User: A tryptophan on one strand stands out at this site on the EVE domain-containing protein from Linum.

The target sequence is: MMTMRGKDEKRFWLLKTEAAEWSWEDQAANGGLSNWDGVKNKQAQKNLKSMRIGDLCFFYHSGARARRVVGVVTVAKEWHEATGAVDVMAVGEMRRPVDLKEMKADGGLQGFVLFRQPRLSVVAVPVEVWERVCELGGGFQGDGKAAGGGEED

The starting minibinder is: QPNFLSEAEADRKFKYFPDARRAYENYVAAQLAGAPPPSPPASAYASYGGDDDDDDEDDYDDQ

Folding the sequences together gives this model.
């Protein structure tokens, strides 16, 4: 049984990356690891500074017409002032990519900040939004669930 | 100082996400081996409005 004492709720985020510059495949080819040190936007940096180890982030391909959530990374190292970065580590792919168009069409995602702040490259994701996007994508590899009709864990 | 989680802390933080737990172990091993994580190029982060613009025409015929 899980102990709830003193534990903050796990936070969720979305990291935008232009797939032509750094794709999910590039992340995987580099051992699943990246130092997210190129974020200059002040609000996006505030979001990075709020991240804690174990938080989960959607890996979102921006640019070109393939705007979609394709995978999940975890925060492996919190904001380090000397480098201006967090480190993230790949967890697993979405079982189905979730297109921006699909998210915008979903009534349960009306208030998602992603739609209103197209220039914000690090987006906070409320837990209900996280759950809904995962539902649309059938979950992600490494979410502790059997793939779509598999056996128990 | 980069603070690696203890084994117990990592077990707690990743309790429901075993692949994330394994990813964290791999991250720690890479750091101890001196393998610096790669940085995406700066252009990957600079999400100027053109690539998330609501005026993107996926739903309409282009004019």
């Amino acid at each position: 049984m899980m102990t709830m004492r003193g534990k903050d709720e796990k936070r969720f985020w979305l990291l935008k990356t232009e797939a032509a510059e750094w794709s999910w495949e590039d992340q995987a080819a580099n051992g699943g690891l990246s130092n997210w040190d190129g974020v200059k936007n002040k609000q996006a940096q505030k979001n990075l500074k709020s991240m804690r180890i174990g938080d989960l982030c959607f890996f979102y391909h921006s640019g070109a017409r393939a705007r979609r959530v394709v995978g999940v990374v975890t925060v492996a190292k919190e904001w380090h002032e000397a480098t201006g970065a967090v480190d993230v580590m790949a967890v697993g792919e979405m079982r189905r990519p979730v297109d921006l168009k699909e998210m915008k069409a979903d009534g349960g995602l009306q208030g998602f900040v992603l739609f209103r702040q197209p220039r914000l490259s690090v987006v906070a994701v409320p837990v209900e939004v996280w759950e809904r996007v995962c539902e649309l994508g059938g979950g992600f590899q490494g979410d502790g669930k059997a793939a779509g009709g598999g056996e128990e864990d | 100082q980069p603070n690696f989680l203890s084994e117990a802390e990592a077990d707690r933080k990743f309790k429901y996400f075993p692949d994330a737990r394994r990813a964290y172990e791999n991250y720690v091993a890479a750091q101890l081996a001196g393998a610096p994580p790669p940085s995406p190029p700066a252009s990957a982060y600079a999400s100027y409005g053109g690539d998330d613009d609501d005026d993107d025409e996926d739903d309409y015929d282009d004019q």

How do they meet?

Expert: That tryptophan, target W36, touches P40 and Y45 in a long binder loop, while the binder's helices lie against neighbouring strands and loops. All structures and binding effects here come from computation rather than measurement.

User: Substitutions are in the binder, and each trial is compared with the parent sequence, the best design so far. Is Y16F an upgrade or a downgrade?

Expert: Neither; a predicted sideways move. Loop residue Y16 only grazes target D143 and G144, and phenylalanine makes no lasting contact, so the hydroxyl seems dispensable.

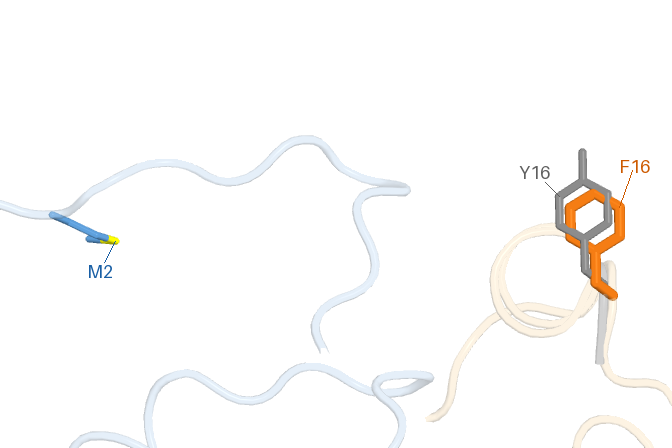
Y16F near target M2, with the old side chain gray, the new one orange and target residues blue. Throughout, dashed lines are the polar contacts of just the one model drawn; only those that persist from model to model count as bonds in the text.

User: Would D58E hurt how the binder sticks?

Expert: No, likely no real effect. This position in the acidic tail stays free of the target with either side chain.

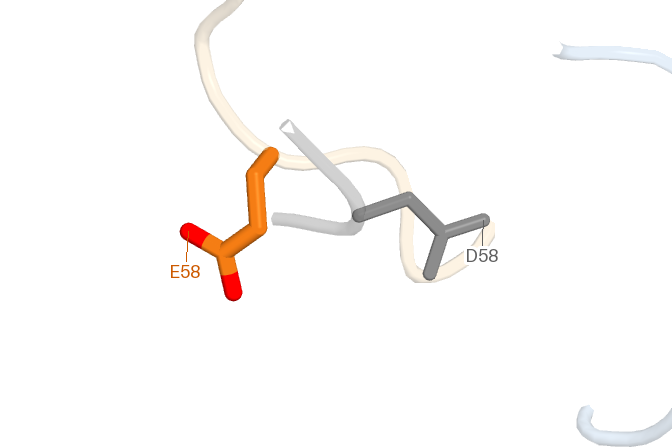
D58E, with the old binder laid onto the new pose and no target residue close enough to draw.

User: What's the verdict on Y27N?

Expert: Very unfavourable, with much weaker predicted binding. Y27, in the second helix, rests against target L33, A76, D87 and M89 and hydrogen-bonds to D87. The variant has no reliable placement, probably because asparagine is too short and polar to replace a ring that covers greasy side chains while reaching an acid.

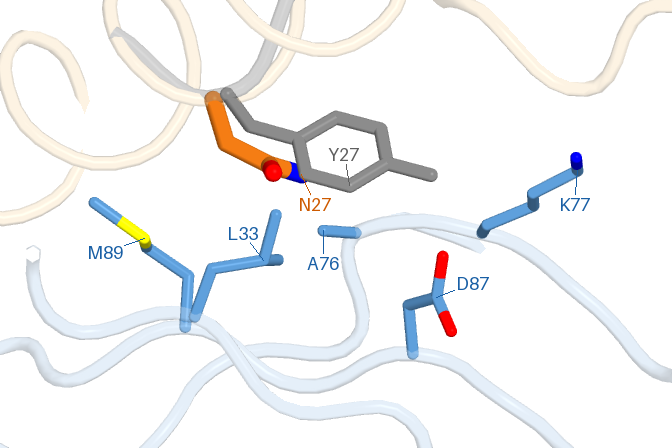
Y27N with target L33, A76, K77, D87 and M89.

User: How do L5A, A20N and A23S together affect recognition?

Expert: Predicted recognition suffers badly. Loop residue L5 touches target I53, while A20 and A23 in the second helix meet target V91 and M89. The variant cannot be placed with confidence. Shrinking one nonpolar contact and making the others polar could each cost something, but the blame can't be divided.

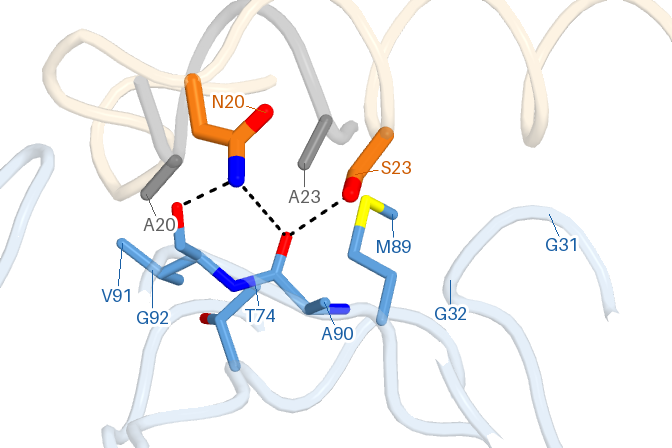
A20N and A23S with target G31, G32, T74, M89, A90, V91 and G92.

User: Does the D59E variant bind less or more avidly?

Expert: About equally avidly, by prediction. Neither acid holds the target from this tail position. The salt bridge from binder D56 to target R67 disappears, apparently at little cost.

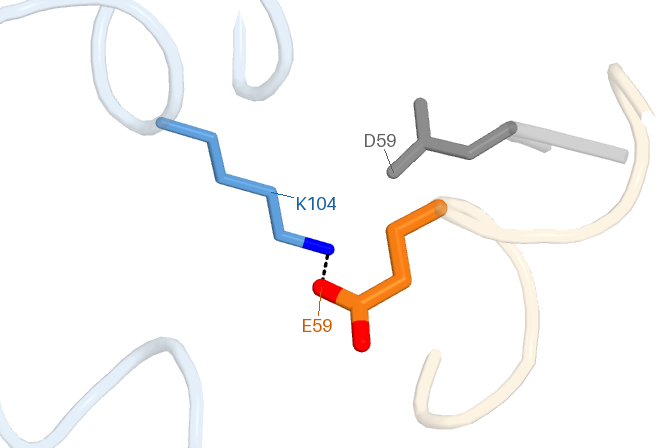
D59E near target K104, with the old binder laid onto the new pose.

User: Report the expected outcome of Y24E.

Expert: Likely severely impaired. Y24, in the second helix, lies against target A76, and with glutamate no dependable pose emerges. Replacing a broad ring with a charge probably suits this nonpolar spot poorly.

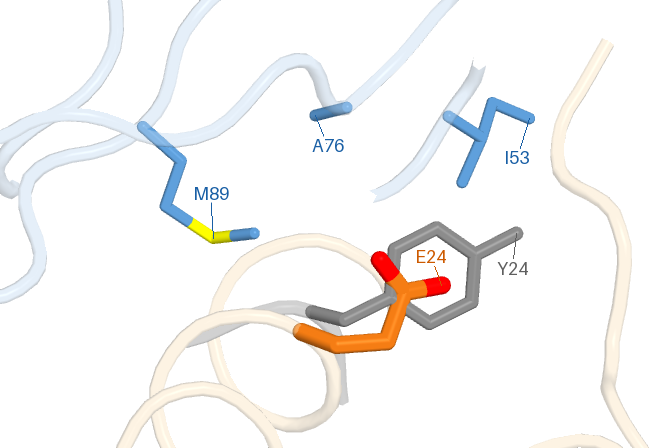
Y24E with target I53, A76 and M89.

User: Is combining F14N, Y16N and D58W an upgrade or a downgrade?

Expert: A large predicted downgrade. F14, in the first helix, covers target G54 and T74, whereas Y16 hardly reaches the target and D58 has no stable partner. The variant's placement is uncertain. Losing the F14 ring is the natural suspect, since glycine leaves room for a flat side chain, but this trial doesn't isolate it.

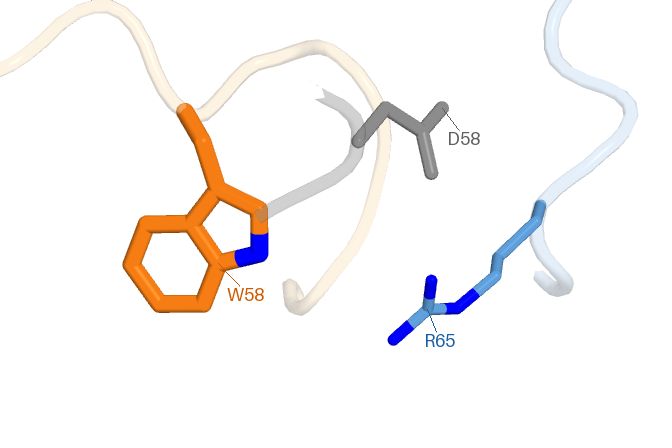
D58W near target R65, with the variant laid onto the earlier design's pose.

User: Would D59Y hurt binding?

Expert: No, probably no real effect. Tyrosine finds no partner here either, and the bridge from binder D56 to target R67 again goes without an evident penalty.

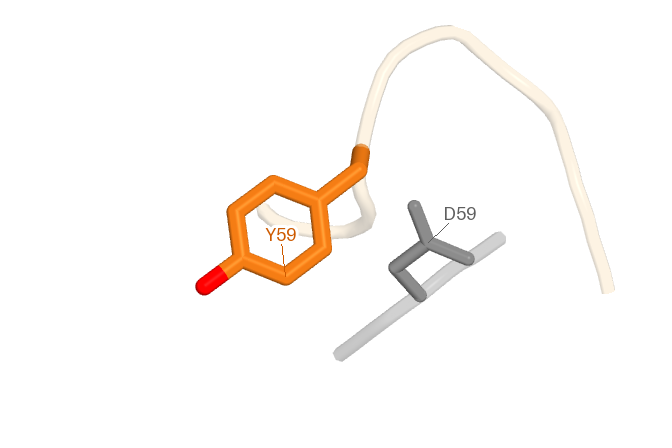
D59Y, with the old binder laid onto the new pose and no target residue near enough to show.

User: What's the verdict on A44W?

Expert: Unfavourable, with weaker binding expected. Loop residue A44 shares a backbone hydrogen bond with target E18 and touches E21. The tryptophan variant has no trustworthy pose, suggesting that such a close backbone approach leaves little room for bulk.

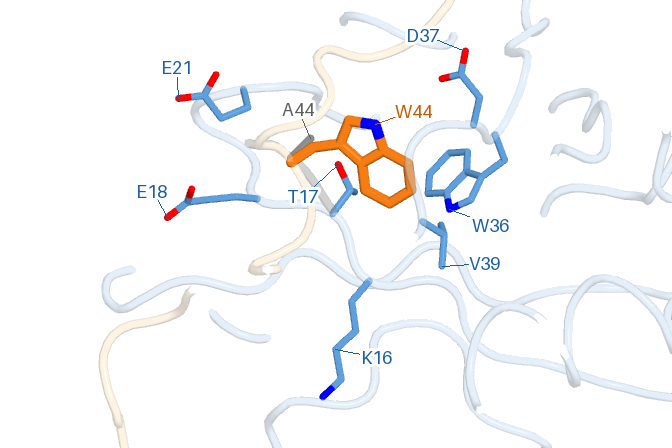
A44W with target K16, T17, E18, E21, W36, D37 and V39.

User: How does N26R affect recognition?

Expert: Predicted recognition improves, so this becomes the parent sequence. N26, in the second helix, has no lasting contact, while the longer arginine just reaches target M89 and A90. The pose shifts, and binder P37 and D56 lose touch with target S34 and R67, respectively. Extra reach may help, though such light contact doesn't fully explain the gain.

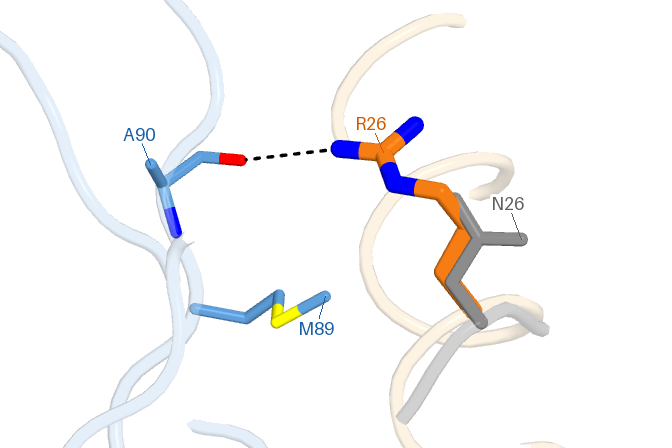
N26R with target M89 and A90.

User: Does the P38A variant bind less or more avidly?

Expert: Equally avidly, as modelled, so P38 stays. This loop proline touches target N30 and L33, and alanine touches W22 and N30. Both keep the backbone hydrogen bond with target N35, which may matter more than the ring. Binder S39 loses its own bond to N35, while binder F14, A23 and P37 gain contacts.

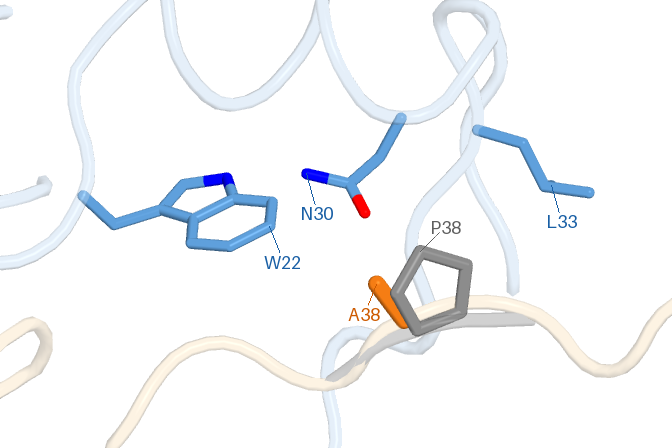
P38A with target W22, N30 and L33.

User: Report the expected outcome of D55Y.

Expert: Likely comparable to the parent sequence. In the tail, D55 brushes target R67 and P118, and tyrosine brushes only R67. The pose shifts and binder D53 forms a salt bridge with target K16, with no clear benefit.

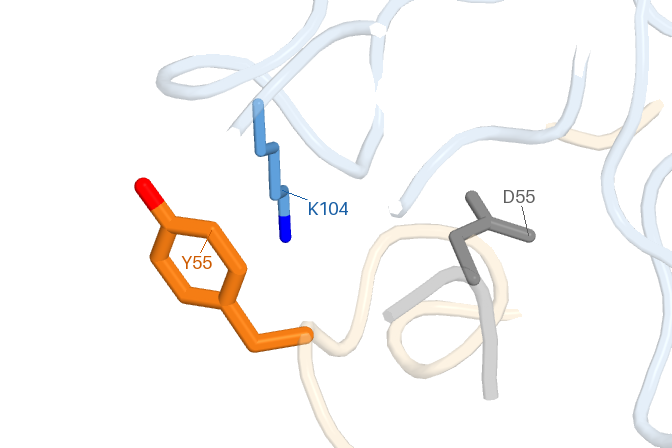
D55Y near target K104, with the old binder laid onto the new pose.

User: Is K13R an upgrade or a downgrade?

Expert: A predicted upgrade, and it joins N26R in the parent sequence. K13, in the first helix, has a backbone-mediated hydrogen bond with target K10. Arginine instead forms a salt bridge with target E78 and hydrogen-bonds to the backbone of I53, which binder F14 now touches too. Its branched tip can serve several partners, which plausibly outweighs the like charge of nearby target R52.

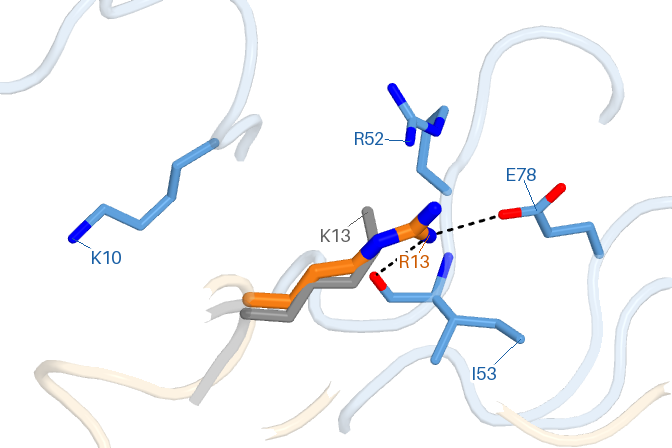
K13R with target K10, R52, I53 and E78.

User: Would R13Y, R26D and S43A together hurt binding?

Expert: Yes, they're predicted to hurt greatly. Y13 contacts target K7, K10 and I53 but lacks the E78 bridge. R26 in the parent sequence lies along target M89 and hydrogen-bonds to the A90 backbone, and D26 does neither. In the loop, A43 still touches target E21 but loses serine's hydrogen bond. The pose also shifts, and no single loss can be blamed.

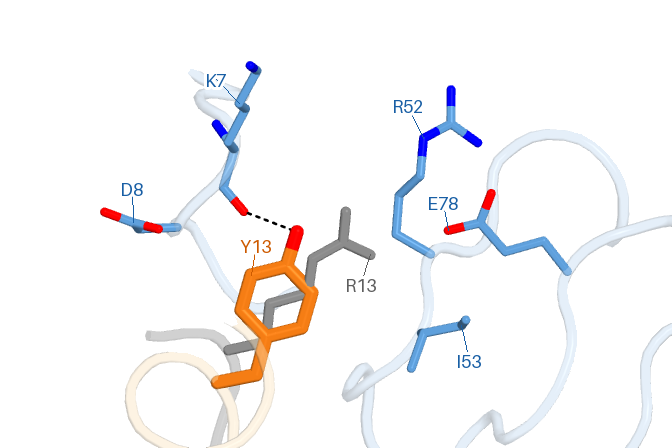
R13Y with target K7, D8, R52, I53 and E78.

User: What's the verdict on A30L?

Expert: Neutral, with predicted binding unchanged. In the second helix, leucine turns alanine's glancing contact with target L33 into a firmer one. Binder A20 also reaches target T74, and R26 bonds to the target G31 backbone. Why these additions bring no gain is unclear, and A30 stays.

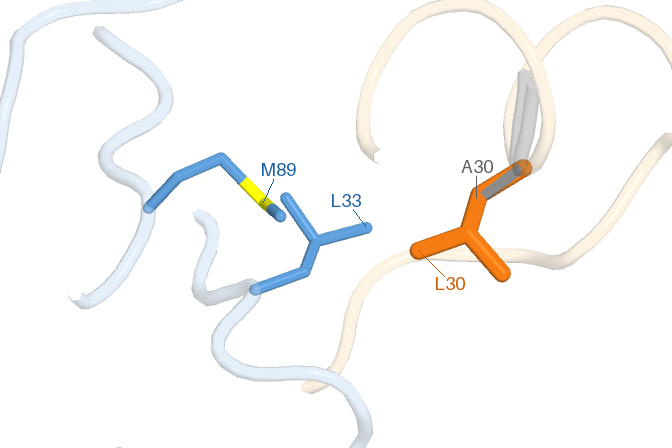
A30L with target L33 and M89.

User: How does D19A affect recognition?

Expert: Computed recognition looks essentially the same, so it isn't adopted. Either residue in this second-helix position sits against target G142, suggesting the charge is unnecessary. Binder A20 again picks up target T74.

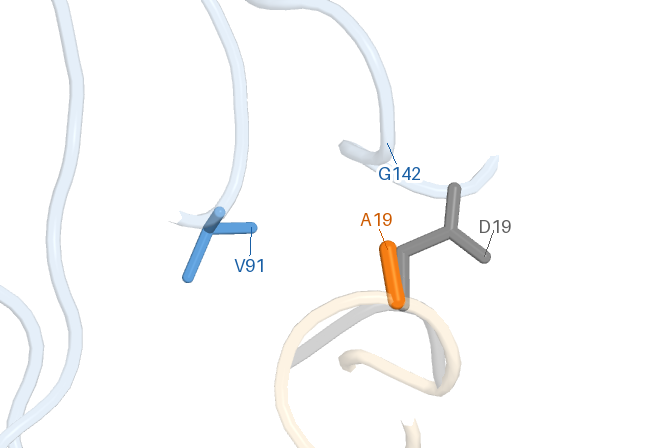
D19A with target V91 and G142.

User: With F17E, D19A and D58E together, is binding less or more avid?

Expert: More avid, by prediction, and all three are kept. Loop residue F17 touches target K10, L56 and F140. Glutamate gives up the latter two but stays against K10 and adds a salt bridge to it. A19 still meets target G142, binder A20 gains T74, and E58 loses a faint contact with target K104. D19A and D58E are each neutral alone, the latter in an earlier parent sequence, so F17E is the likeliest contributor, though it is never tested alone.

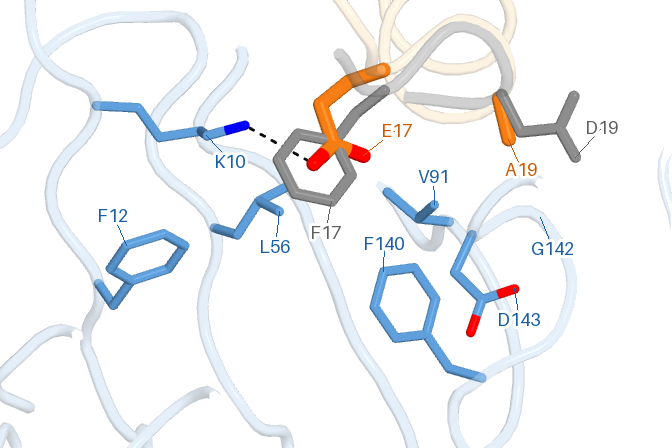
F17E and D19A with target K10, F12, L56, V91, F140, G142 and D143.

User: Which design is best overall?

Expert: The one carrying K13R, F17E, D19A, N26R and D58E. It is predicted to bind far better than the start, with a confidently modelled interface.

Its sequence is: QPNFLSEAEADRRFKYEPAARRAYERYVAAQLAGAPPPSPPASAYASYGGDDDDDDEEDYDDQ

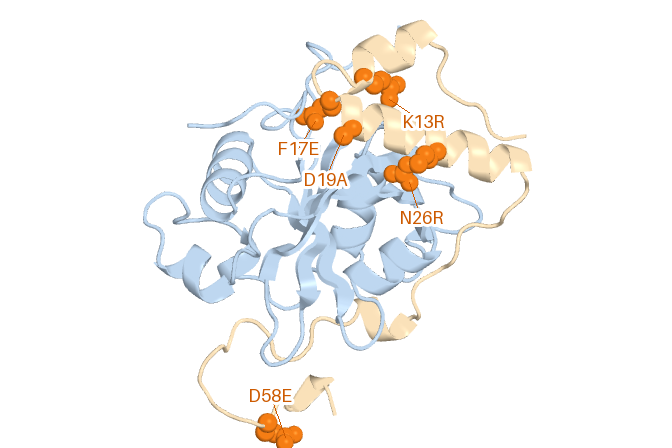
The final complex, with the target pale blue, the binder pale orange and side chains that differ from the start as orange spheres.

User: What does this target want from a binder?

Expert: The predictions favour aromatic rings at binder positions 24 and 27, covering target I53, A76, L33 and M89, with the Y27 hydroxyl reaching D87. They also support keeping nonpolar L5, F14, A20 and A23, although these are only changed in combinations.

Around that core, they favour arginine at 13 for target E78 and the I53 backbone, arginine at 26 for target M89 and A90, and probably glutamate at 17 for target K10.

The binder loop from P37 to Y45 follows target N35, W36, W22 and E21, with backbone hydrogen bonds at 38 and 44. Position 38 tolerates alanine, and 44 appears to need a small residue. Single substitutions in the acidic tail make little predicted difference. The changes to avoid are bulk at 44, short polar or charged replacements for Y24 and Y27, and removing the arginines and the S43 hydroxyl together.